The target is a fimbrial protein from Lelliottia sp. V104_15.

Target sequence: MKNNILLACLLSTMTLPSLAADAVNIKVTGKVIASPCVVNNGSSDLAVDLSDIQASSLAVASATSPAVDFSLDFKNCPAGTTSVKAVFSGTPDSTNPKYYQNTGTATGVAVGLYQASNGFGRDNGTYIVQPVLEDGTVSIALQARAFSLAGAPTPGTISATIVATMEYN

Starting binder sequence: MEYRYSLEYDLGKATYQLEAQITDPEAGRRVKRAMKRLARALKRRGISAKLREIDDNGQSKLIA

Backbone model:
């Protein structure tokens, strides 16, 4: 009788805690993103030529060359894609980070990128957001200028690489 | 020094951007307050709105 009672108590204490506590949580994350537009007819490169710039036009600190107009053109934006964000990046000038470093041979100059519609600078880390038109297109009008850092440029070449990274929504 | 602000808001299917770039410090403070009020008003109407301040290095931070 006592041995049978002890065995019954042992069986009662052997009822395990819920086996539901022997479970693993699996967290799955991800993101569904809007599909891209076709940019610049599928070309990954856009060259902007500032042409020859007279040194006299840059003889005053903060003077700029004449603007050269160009654009980012988006076509065939899918129906679920309703806005484009263009994020600009490049090496900032070491003395004035609102301008891109000249990697050409001219000294005392940097490169400015601007949105043509408002004249706002598009320096490293800045961006433009535009809605997609009903015909599935966007055009972002831009301007490039040489910028005189201190009004004493030396002759030489001007070159800067600016990357526009697209985000679609 | 420049005072740069970007307000992004959704109307219908699209996102729109309203920007300001101000050189005068007093005018910059007034624009910041006005854009914060606008962002809050849009949010009260159920419109997604994000107001960012852009520093002199082009880095943005959410302020409303």
């Amino acid at each position: 009788m006592k041995n049978n009672i002890l065995l019954a108590c042992l069986l009662s204490t052997m009822t395990l805690p819920s086996l539901a506590a022997d479970a693993v949580n699996i967290k799955v994350t991800g993101k569904v993103i809007a599909s891209p537009c076709v940019v610049n007819n599928g070309s990954s490169d856009l060259a902007v030529d500032l042409s020859d710039i007279q040194a006299s036009s840059l003889a005053v600190a903060s003077a700029t060359s004449p603007a050269v107009d160009f654009s980012l053109d988006f076509k065939n934006c899918p129906a679920g894609t309703t806005s484009v964000k263009a994020v600009f990046s490049g090496t900032p000038d070491s003395t004035n980070p609102k301008y891109y470093q000249n990697t050409g041979t001219a000294t005392g100059v940097a490169v400015g990128l601007y949105q043509a519609s408002n004249g706002f600078g598009r320096d490293n880390g800045t961006y433009i957001v535009q809605p997609v038109l009903e015909d599935g297109t966007v055009s972002i009008a831009l301007q490039a200028r040489a910028f005189s850092l201190a009004g004493a440029p030396t002759p030489g070449t001007i070159s800067a690489t600016i990357v526009a990274t697209m985000e679609y929504n | 020094m420049e005072y740069r602000y970007s307000l992004e808001y959704d109307l219908g299917k699209a996102t729109y951007q309203l920007e300001a770039q101000i050189t005068d410090p007093e005018a910059g403070r007034r624009v910041k307050r006005a854009m914060k009020r606008l962002a809050r008003a849009l949010k009260r109407r159920g419109i997604s709105a994000k107001l960012r301040e852009i520093d002199d290095n082009g880095q943005s931070k959410l302020i409303a």

All structures and outcomes here are model predictions, untested by experiment.

The first step mutates binder arginine 4 to glutamine, glutamate 8 to histidine and glutamine 59 to methionine. The variant's affinity is estimated to be far lower than that of the parent sequence, here the starting design. In the parent, Arg4 forms a salt bridge with target Asp123, while Glu8, on the same strand, hydrogen bonds to target Tyr127 and rests against Val129. Gln59 has no lasting contact. The variant has no reliable placement, possibly because both charges are gone.

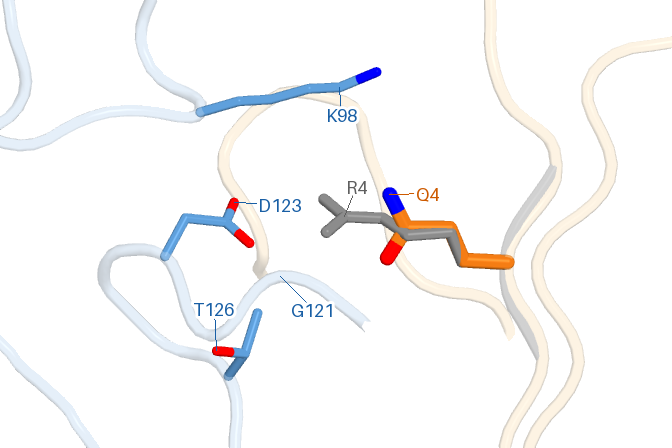
Arginine 4 to glutamine, overlaid on the parent pose near target Lys98 and Asp123, with the old side chain gray, the new one orange and target residues blue. The close-ups each come from a single predicted structure, whose polar contacts are dashed; the text goes by what most predictions agree on, which may be fewer bonds.

Next, glutamine 17 goes to methionine, alanine 20 to proline and glutamine 21 to asparagine. Against the parent sequence, predicted binding is much worse. All sit on the binder's second strand, where Gln17 lies against target Ile128 and Val129 and hydrogen bonds to the Val129 backbone. Gln21 leans on target Phe120, which Ala20 only grazes. Methionine lacks glutamine's amide and proline tends to disrupt strands, so either could explain why the model finds no convincing complex.

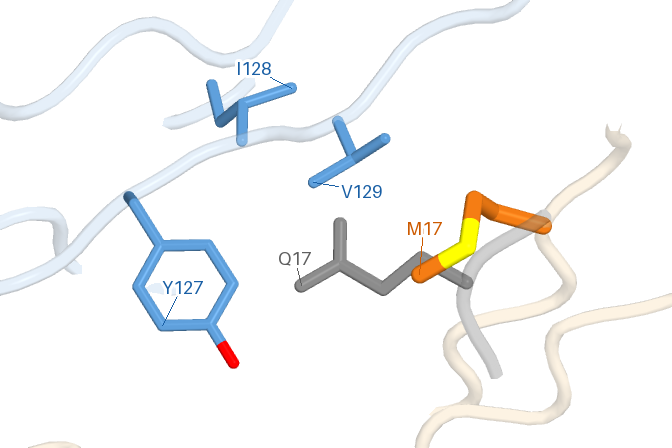
Glutamine 17 to methionine beside target Tyr127, Ile128 and Val129.

After serine 6 to tyrosine, glutamine 21 to valine and aspartate 56 to glutamate, the binder is expected to hold the target far more loosely than the parent sequence does. Binder Ser6 hydrogen bonds to target Tyr127, and Asp56, in a loop, forms a salt bridge with target Lys98. The variant's position is uncertain. Glutamate keeps the charge but changes the reach, tyrosine adds considerable bulk, and valine may be too short to meet target Phe120.

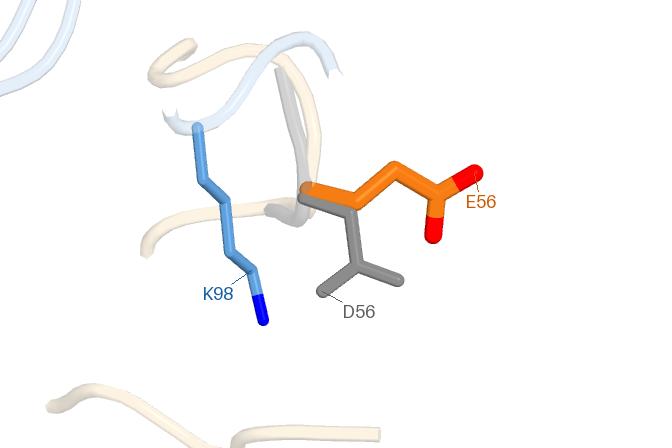
Aspartate 56 to glutamate, overlaid on the parent pose near target Lys98.

With arginine 4 to leucine, glutamate 8 to glutamine and arginine 52 to glutamine, modelled binding worsens sharply. Leucine cannot pair with target Asp123, and glutamine at position 8 is a weaker hydrogen-bond acceptor for target Tyr127 than a carboxylate. Binder Arg52, on the third strand, only brushes that tyrosine. No dependable arrangement emerges, and the lost charges are a plausible cause.

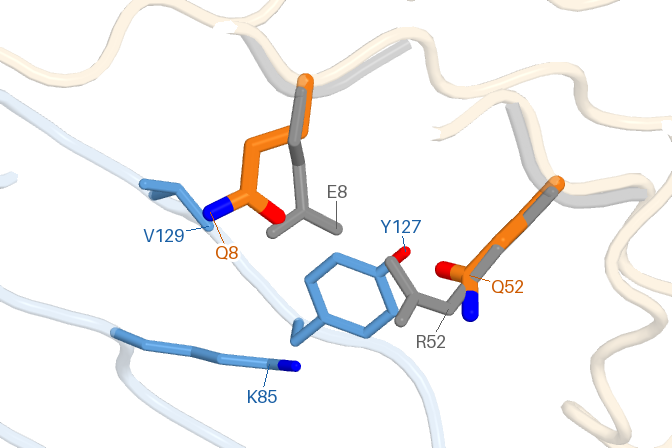
Glutamate 8 to glutamine and arginine 52 to glutamine, overlaid on the parent pose near target Lys85, Tyr127 and Val129.

Mutating glutamine 21 to glutamate, isoleucine 22 to alanine and serine 60 to alanine gives an estimated affinity far below that of the parent sequence. Binder Ile22 has no persistent target contact, and Ser60, on the fourth strand, hardly reaches target Tyr127. Glutamate would put a charge against target Phe120, and trimming Ile22 might loosen the binder's own fold. The variant does not dock clearly enough to tell.

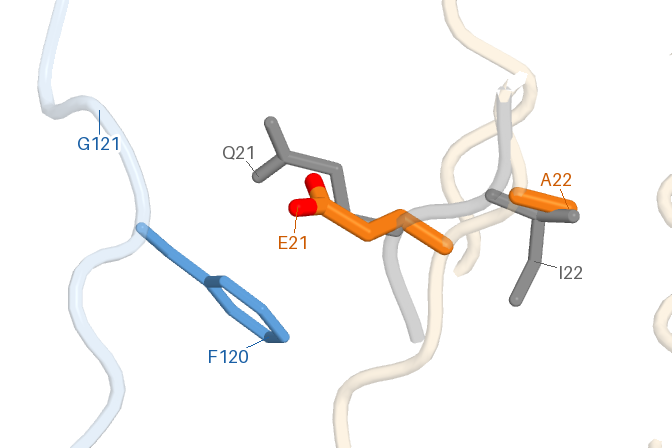
Glutamine 21 to glutamate and isoleucine 22 to alanine, overlaid on the parent pose near target Phe120 and Gly121.

The next step combines glutamate 2 to lysine, arginine 4 to glutamate and alanine 20 to glycine. It ranks far below the parent sequence in predicted binding. Binder Glu2, in a loop, pairs with target Lys98, just as Arg4 pairs with target Asp123. Reversing both would set like charges facing each other, which probably contributes to the absence of a settled complex. Glycine may also weaken the second strand.

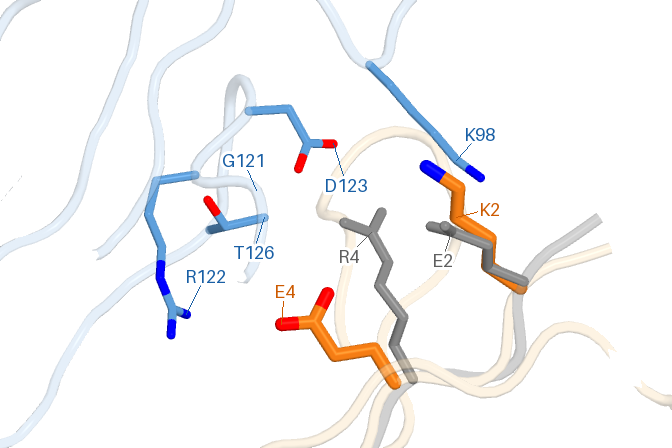
Arginine 4 to glutamate and glutamate 2 to lysine, overlaid on the parent pose near target Lys98 and Asp123.

After arginine 4 to tyrosine, aspartate 56 to glycine and serine 60 to lysine, the binder's computed grip is much looser than that of the parent sequence. Tyrosine offers target Asp123 no positive charge, and glycine has no side chain for target Lys98. Losing these ionic partners could be why the variant cannot be placed with confidence.

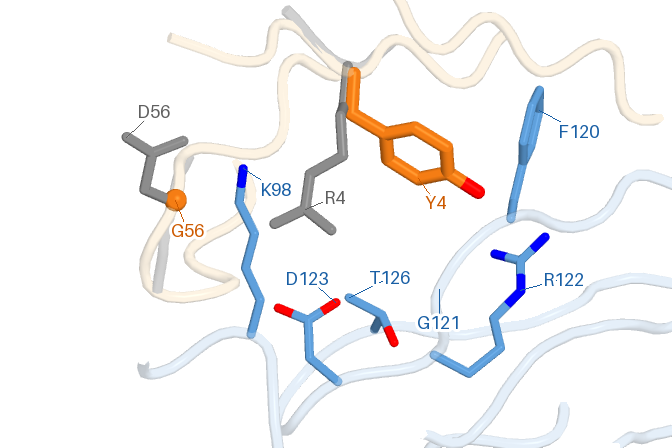
Arginine 4 to tyrosine and aspartate 56 to glycine, overlaid on the parent pose near target Lys98 and Asp123.

Predicted binding with glutamate 19 to glutamine, alanine 20 to glutamine and isoleucine 54 to phenylalanine falls steeply. Binder Glu19 lies against target Phe120 and forms a salt bridge with Arg122, whereas Ile54 just skims target Thr126. Glutamine keeps the shape of Glu19 without its charge. That may matter, though the variant's placement is unresolved and added bulk at positions 20 and 54 could also interfere.

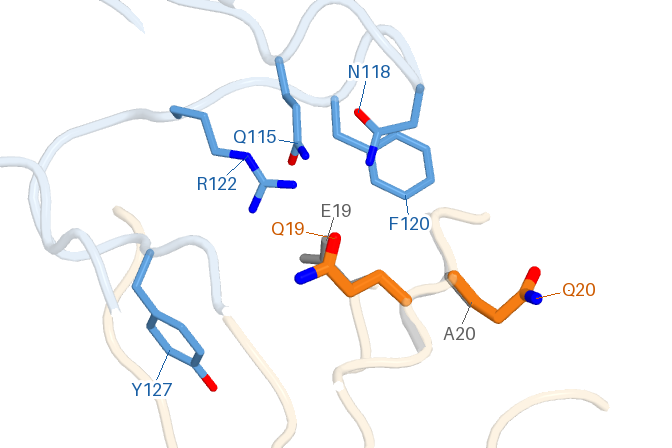
Glutamate 19 to glutamine and alanine 20 to glutamine, overlaid on the parent pose near target Phe120 and Arg122.

For glutamine 17 to serine, glutamate 19 to lysine and serine 60 to glutamine, affinity is estimated to be far lower than for the parent sequence. Serine is probably too short to cover target Ile128 and Val129 as Gln17 does, and lysine would face the like charge of target Arg122. The model settles on no binding mode.

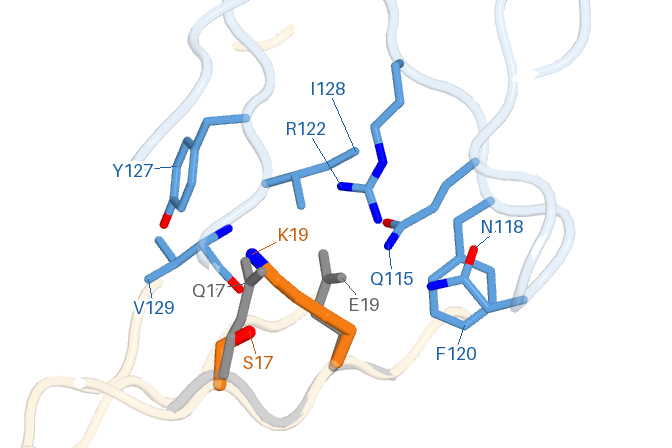
Glutamate 19 to lysine and glutamine 17 to serine, overlaid on the parent pose near target Arg122, Ile128 and Val129.

Another step mutates arginine 4 to lysine, arginine 52 to valine and serine 60 to tryptophan. Relative to the parent sequence, predicted binding is far poorer, and the variant has no trustworthy placement. Lysine stays positive but lacks the reach and forked end that arginine offers target Asp123. This does not show that arginine is required, since tryptophan could equally crowd target Tyr127.

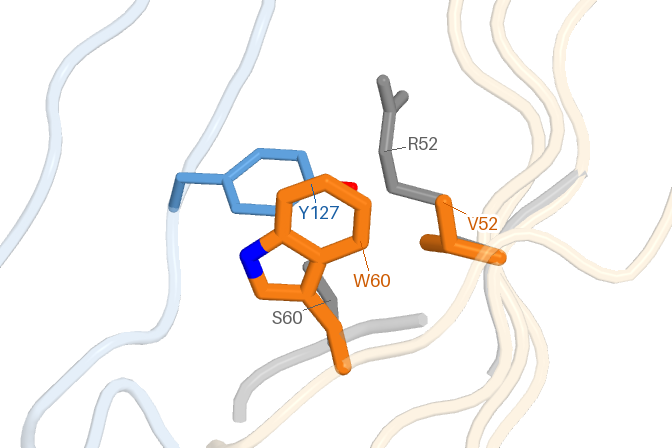
Serine 60 to tryptophan and arginine 52 to valine, overlaid on the parent pose near target Tyr127.

After arginine 4 to glutamine, lysine 13 to alanine and serine 60 to glycine, the binder is predicted to attach much more weakly than the parent sequence. Binder Lys13, in a loop, touches target Thr82 and makes a backbone hydrogen bond with it, which alanine could in principle keep. No clear complex forms in the model, and suspicion again falls on the missing partner for target Asp123.

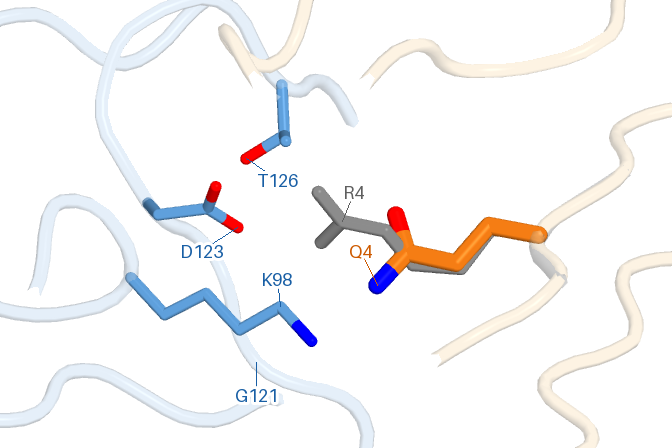
Arginine 4 to glutamine, overlaid on the parent pose near target Gly121, Asp123 and Thr126.

With serine 6 to isoleucine, glutamine 17 to tryptophan and glutamine 21 to leucine, expected binding deteriorates greatly. Isoleucine has no hydroxyl for target Tyr127, and tryptophan may not fit where Gln17 meets the target Val129 backbone. Leucine looks chemically suited to target Phe120, but the variant's orientation is too uncertain to reveal any benefit.

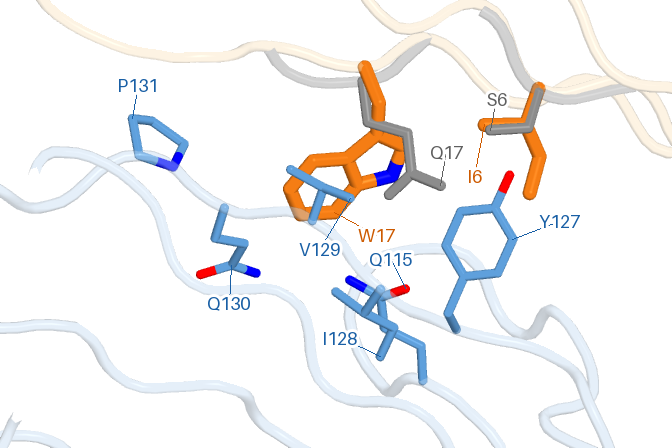
Glutamine 17 to tryptophan and serine 6 to isoleucine, overlaid on the parent pose near target Tyr127, Ile128 and Val129.

The variant with glutamate 19 to aspartate, aspartate 56 to tryptophan and asparagine 57 to tyrosine has a far lower estimated affinity than the parent sequence. Aspartate may fall short of target Arg122, and tryptophan cannot form a salt bridge with target Lys98. Binder Asn57 only skirts target Pro97, Asp123 and Asn124. Large rings in this loop may also get in the way, though the model gives no firm position to check.

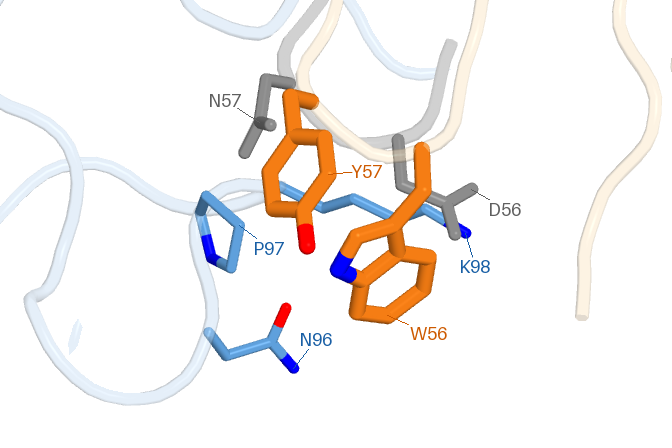
Aspartate 56 to tryptophan and asparagine 57 to tyrosine, overlaid on the parent pose near target Asn96, Pro97 and Lys98.

The following step mutates aspartate 10 to threonine, isoleucine 22 to leucine and alanine 41 to leucine. Compared with the parent sequence, predicted binding is better, and this variant becomes the new parent. These binder positions, on the first strand, second strand and helix respectively, make no sustained target contact before or after, so contacts do not explain the gain. Threonine suits strands and leucine can fill out a core, which might steady the fold, but no mutation can be credited alone.

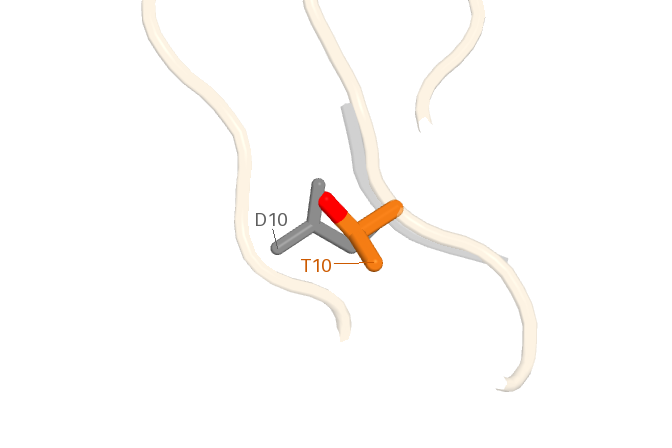
Aspartate 10 to threonine, with no target residue close enough to draw.

After tyrosine 16 to phenylalanine, asparagine 57 to methionine and glycine 58 to threonine, the binder is modelled as holding on far more loosely than the new parent sequence. Phe16 sits against target Pro131 as Tyr16 does, and Met57 now rests on target Pro97. Where Gly58 only grazes the target from Asp123 to Thr126, Thr58 presses on Asp123 and hydrogen bonds to the Asn124 backbone. Binder Glu8 gains a salt bridge with target Lys85, but Asp56 loses its bridge to target Lys98. The new contacts may come at the cost of distorting the Asp56 loop.

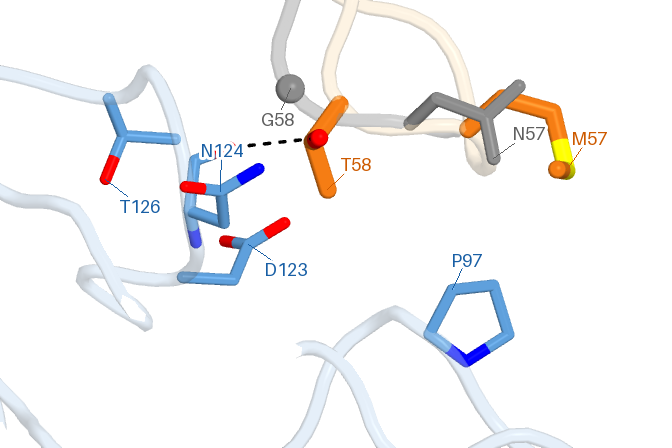
Glycine 58 to threonine and asparagine 57 to methionine beside target Pro97, Asp123 and Asn124.

Predicted binding with glutamine 17 to tyrosine, glutamate 19 to isoleucine and serine 60 to leucine drops far below that of the parent sequence. Tyrosine replaces the amide facing the target Val129 backbone, and isoleucine leaves target Arg122 without its partner. The variant docks ambiguously, suggesting that hydrophobic bulk does not make up for these polar interactions.

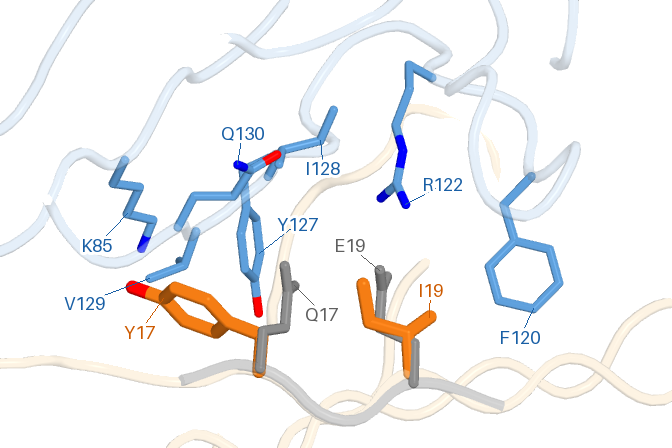
Glutamate 19 to isoleucine and glutamine 17 to tyrosine, overlaid on the parent pose near target Phe120, Arg122 and Val129.

With leucine 11 to phenylalanine, glycine 12 to proline and glutamine 59 to lysine, affinity is estimated to be higher than that of the parent sequence, and the mutations are kept. None of these binder positions touches the target consistently, before or after. Elsewhere, Glu8 stops resting on target Val129 and Lys13 on target Thr82, although the Lys13 backbone hydrogen bond remains. The contacts do not account for the improvement; proline might stiffen the loop between the first and second strands.

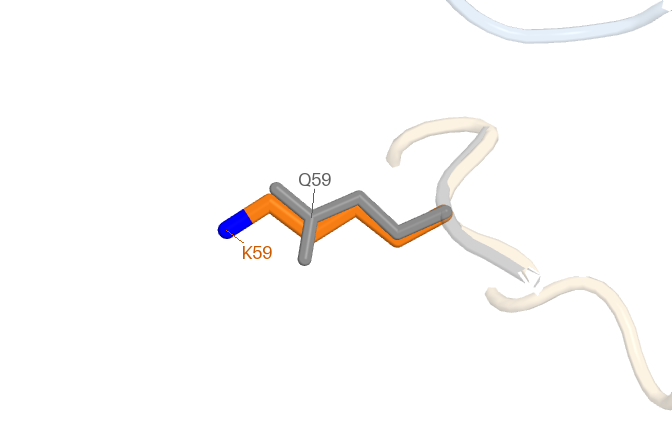
Glutamine 59 to lysine, with no target residue close enough to draw.

This last variant is the best overall, with a confidently modelled interface and far better predicted binding than the start. It carries Thr10, Phe11, Pro12, Leu22, Leu41 and Lys59.

Final binder sequence: MEYRYSLEYTFPKATYQLEAQLTDPEAGRRVKRAMKRLARLLKRRGISAKLREIDDNGKSKLIA

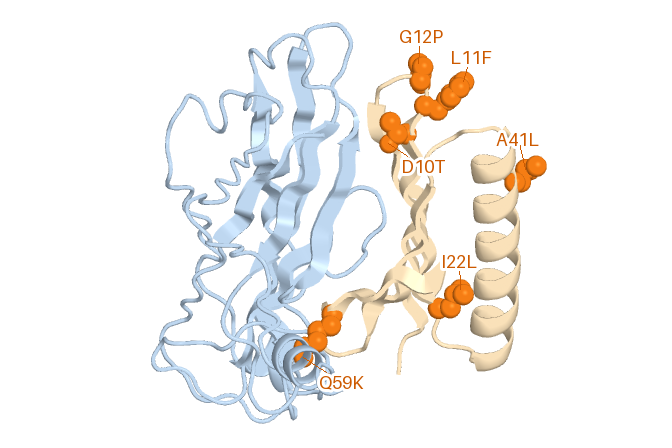
The final complex, with the target pale blue, the binder pale orange and side chains that differ from the start shown as orange spheres.

The predictions favor a binder that lays its second strand along the target. Ala14 meets target Thr82 and Pro131, Thr15 meets Val129, and an aromatic ring at position 16 covers Pro131. Gln17 supplies a slender side chain against target Ile128 and Val129, with a hydrogen bond to the Val129 backbone, while Glu19 and Gln21 lie against target Phe120. Nearby, binder Glu8 bonds to target Tyr127 and Lys13 to target Thr82.

They also favor matched charges: acids at binder positions 2 and 56 for target Lys98, arginine at 4 for Asp123, and glutamate at 19 for Arg122. Charge reversals, lost ionic partners, bulky replacements for Gln17 and larger side chains at positions 56 to 58 are best avoided, and even conservative interface swaps appear only in variants predicted to bind far worse. Because the mutations come in groups, the weight of each position remains an inference. The predicted gains come from keeping the contacting side chains and changing residues away from the target.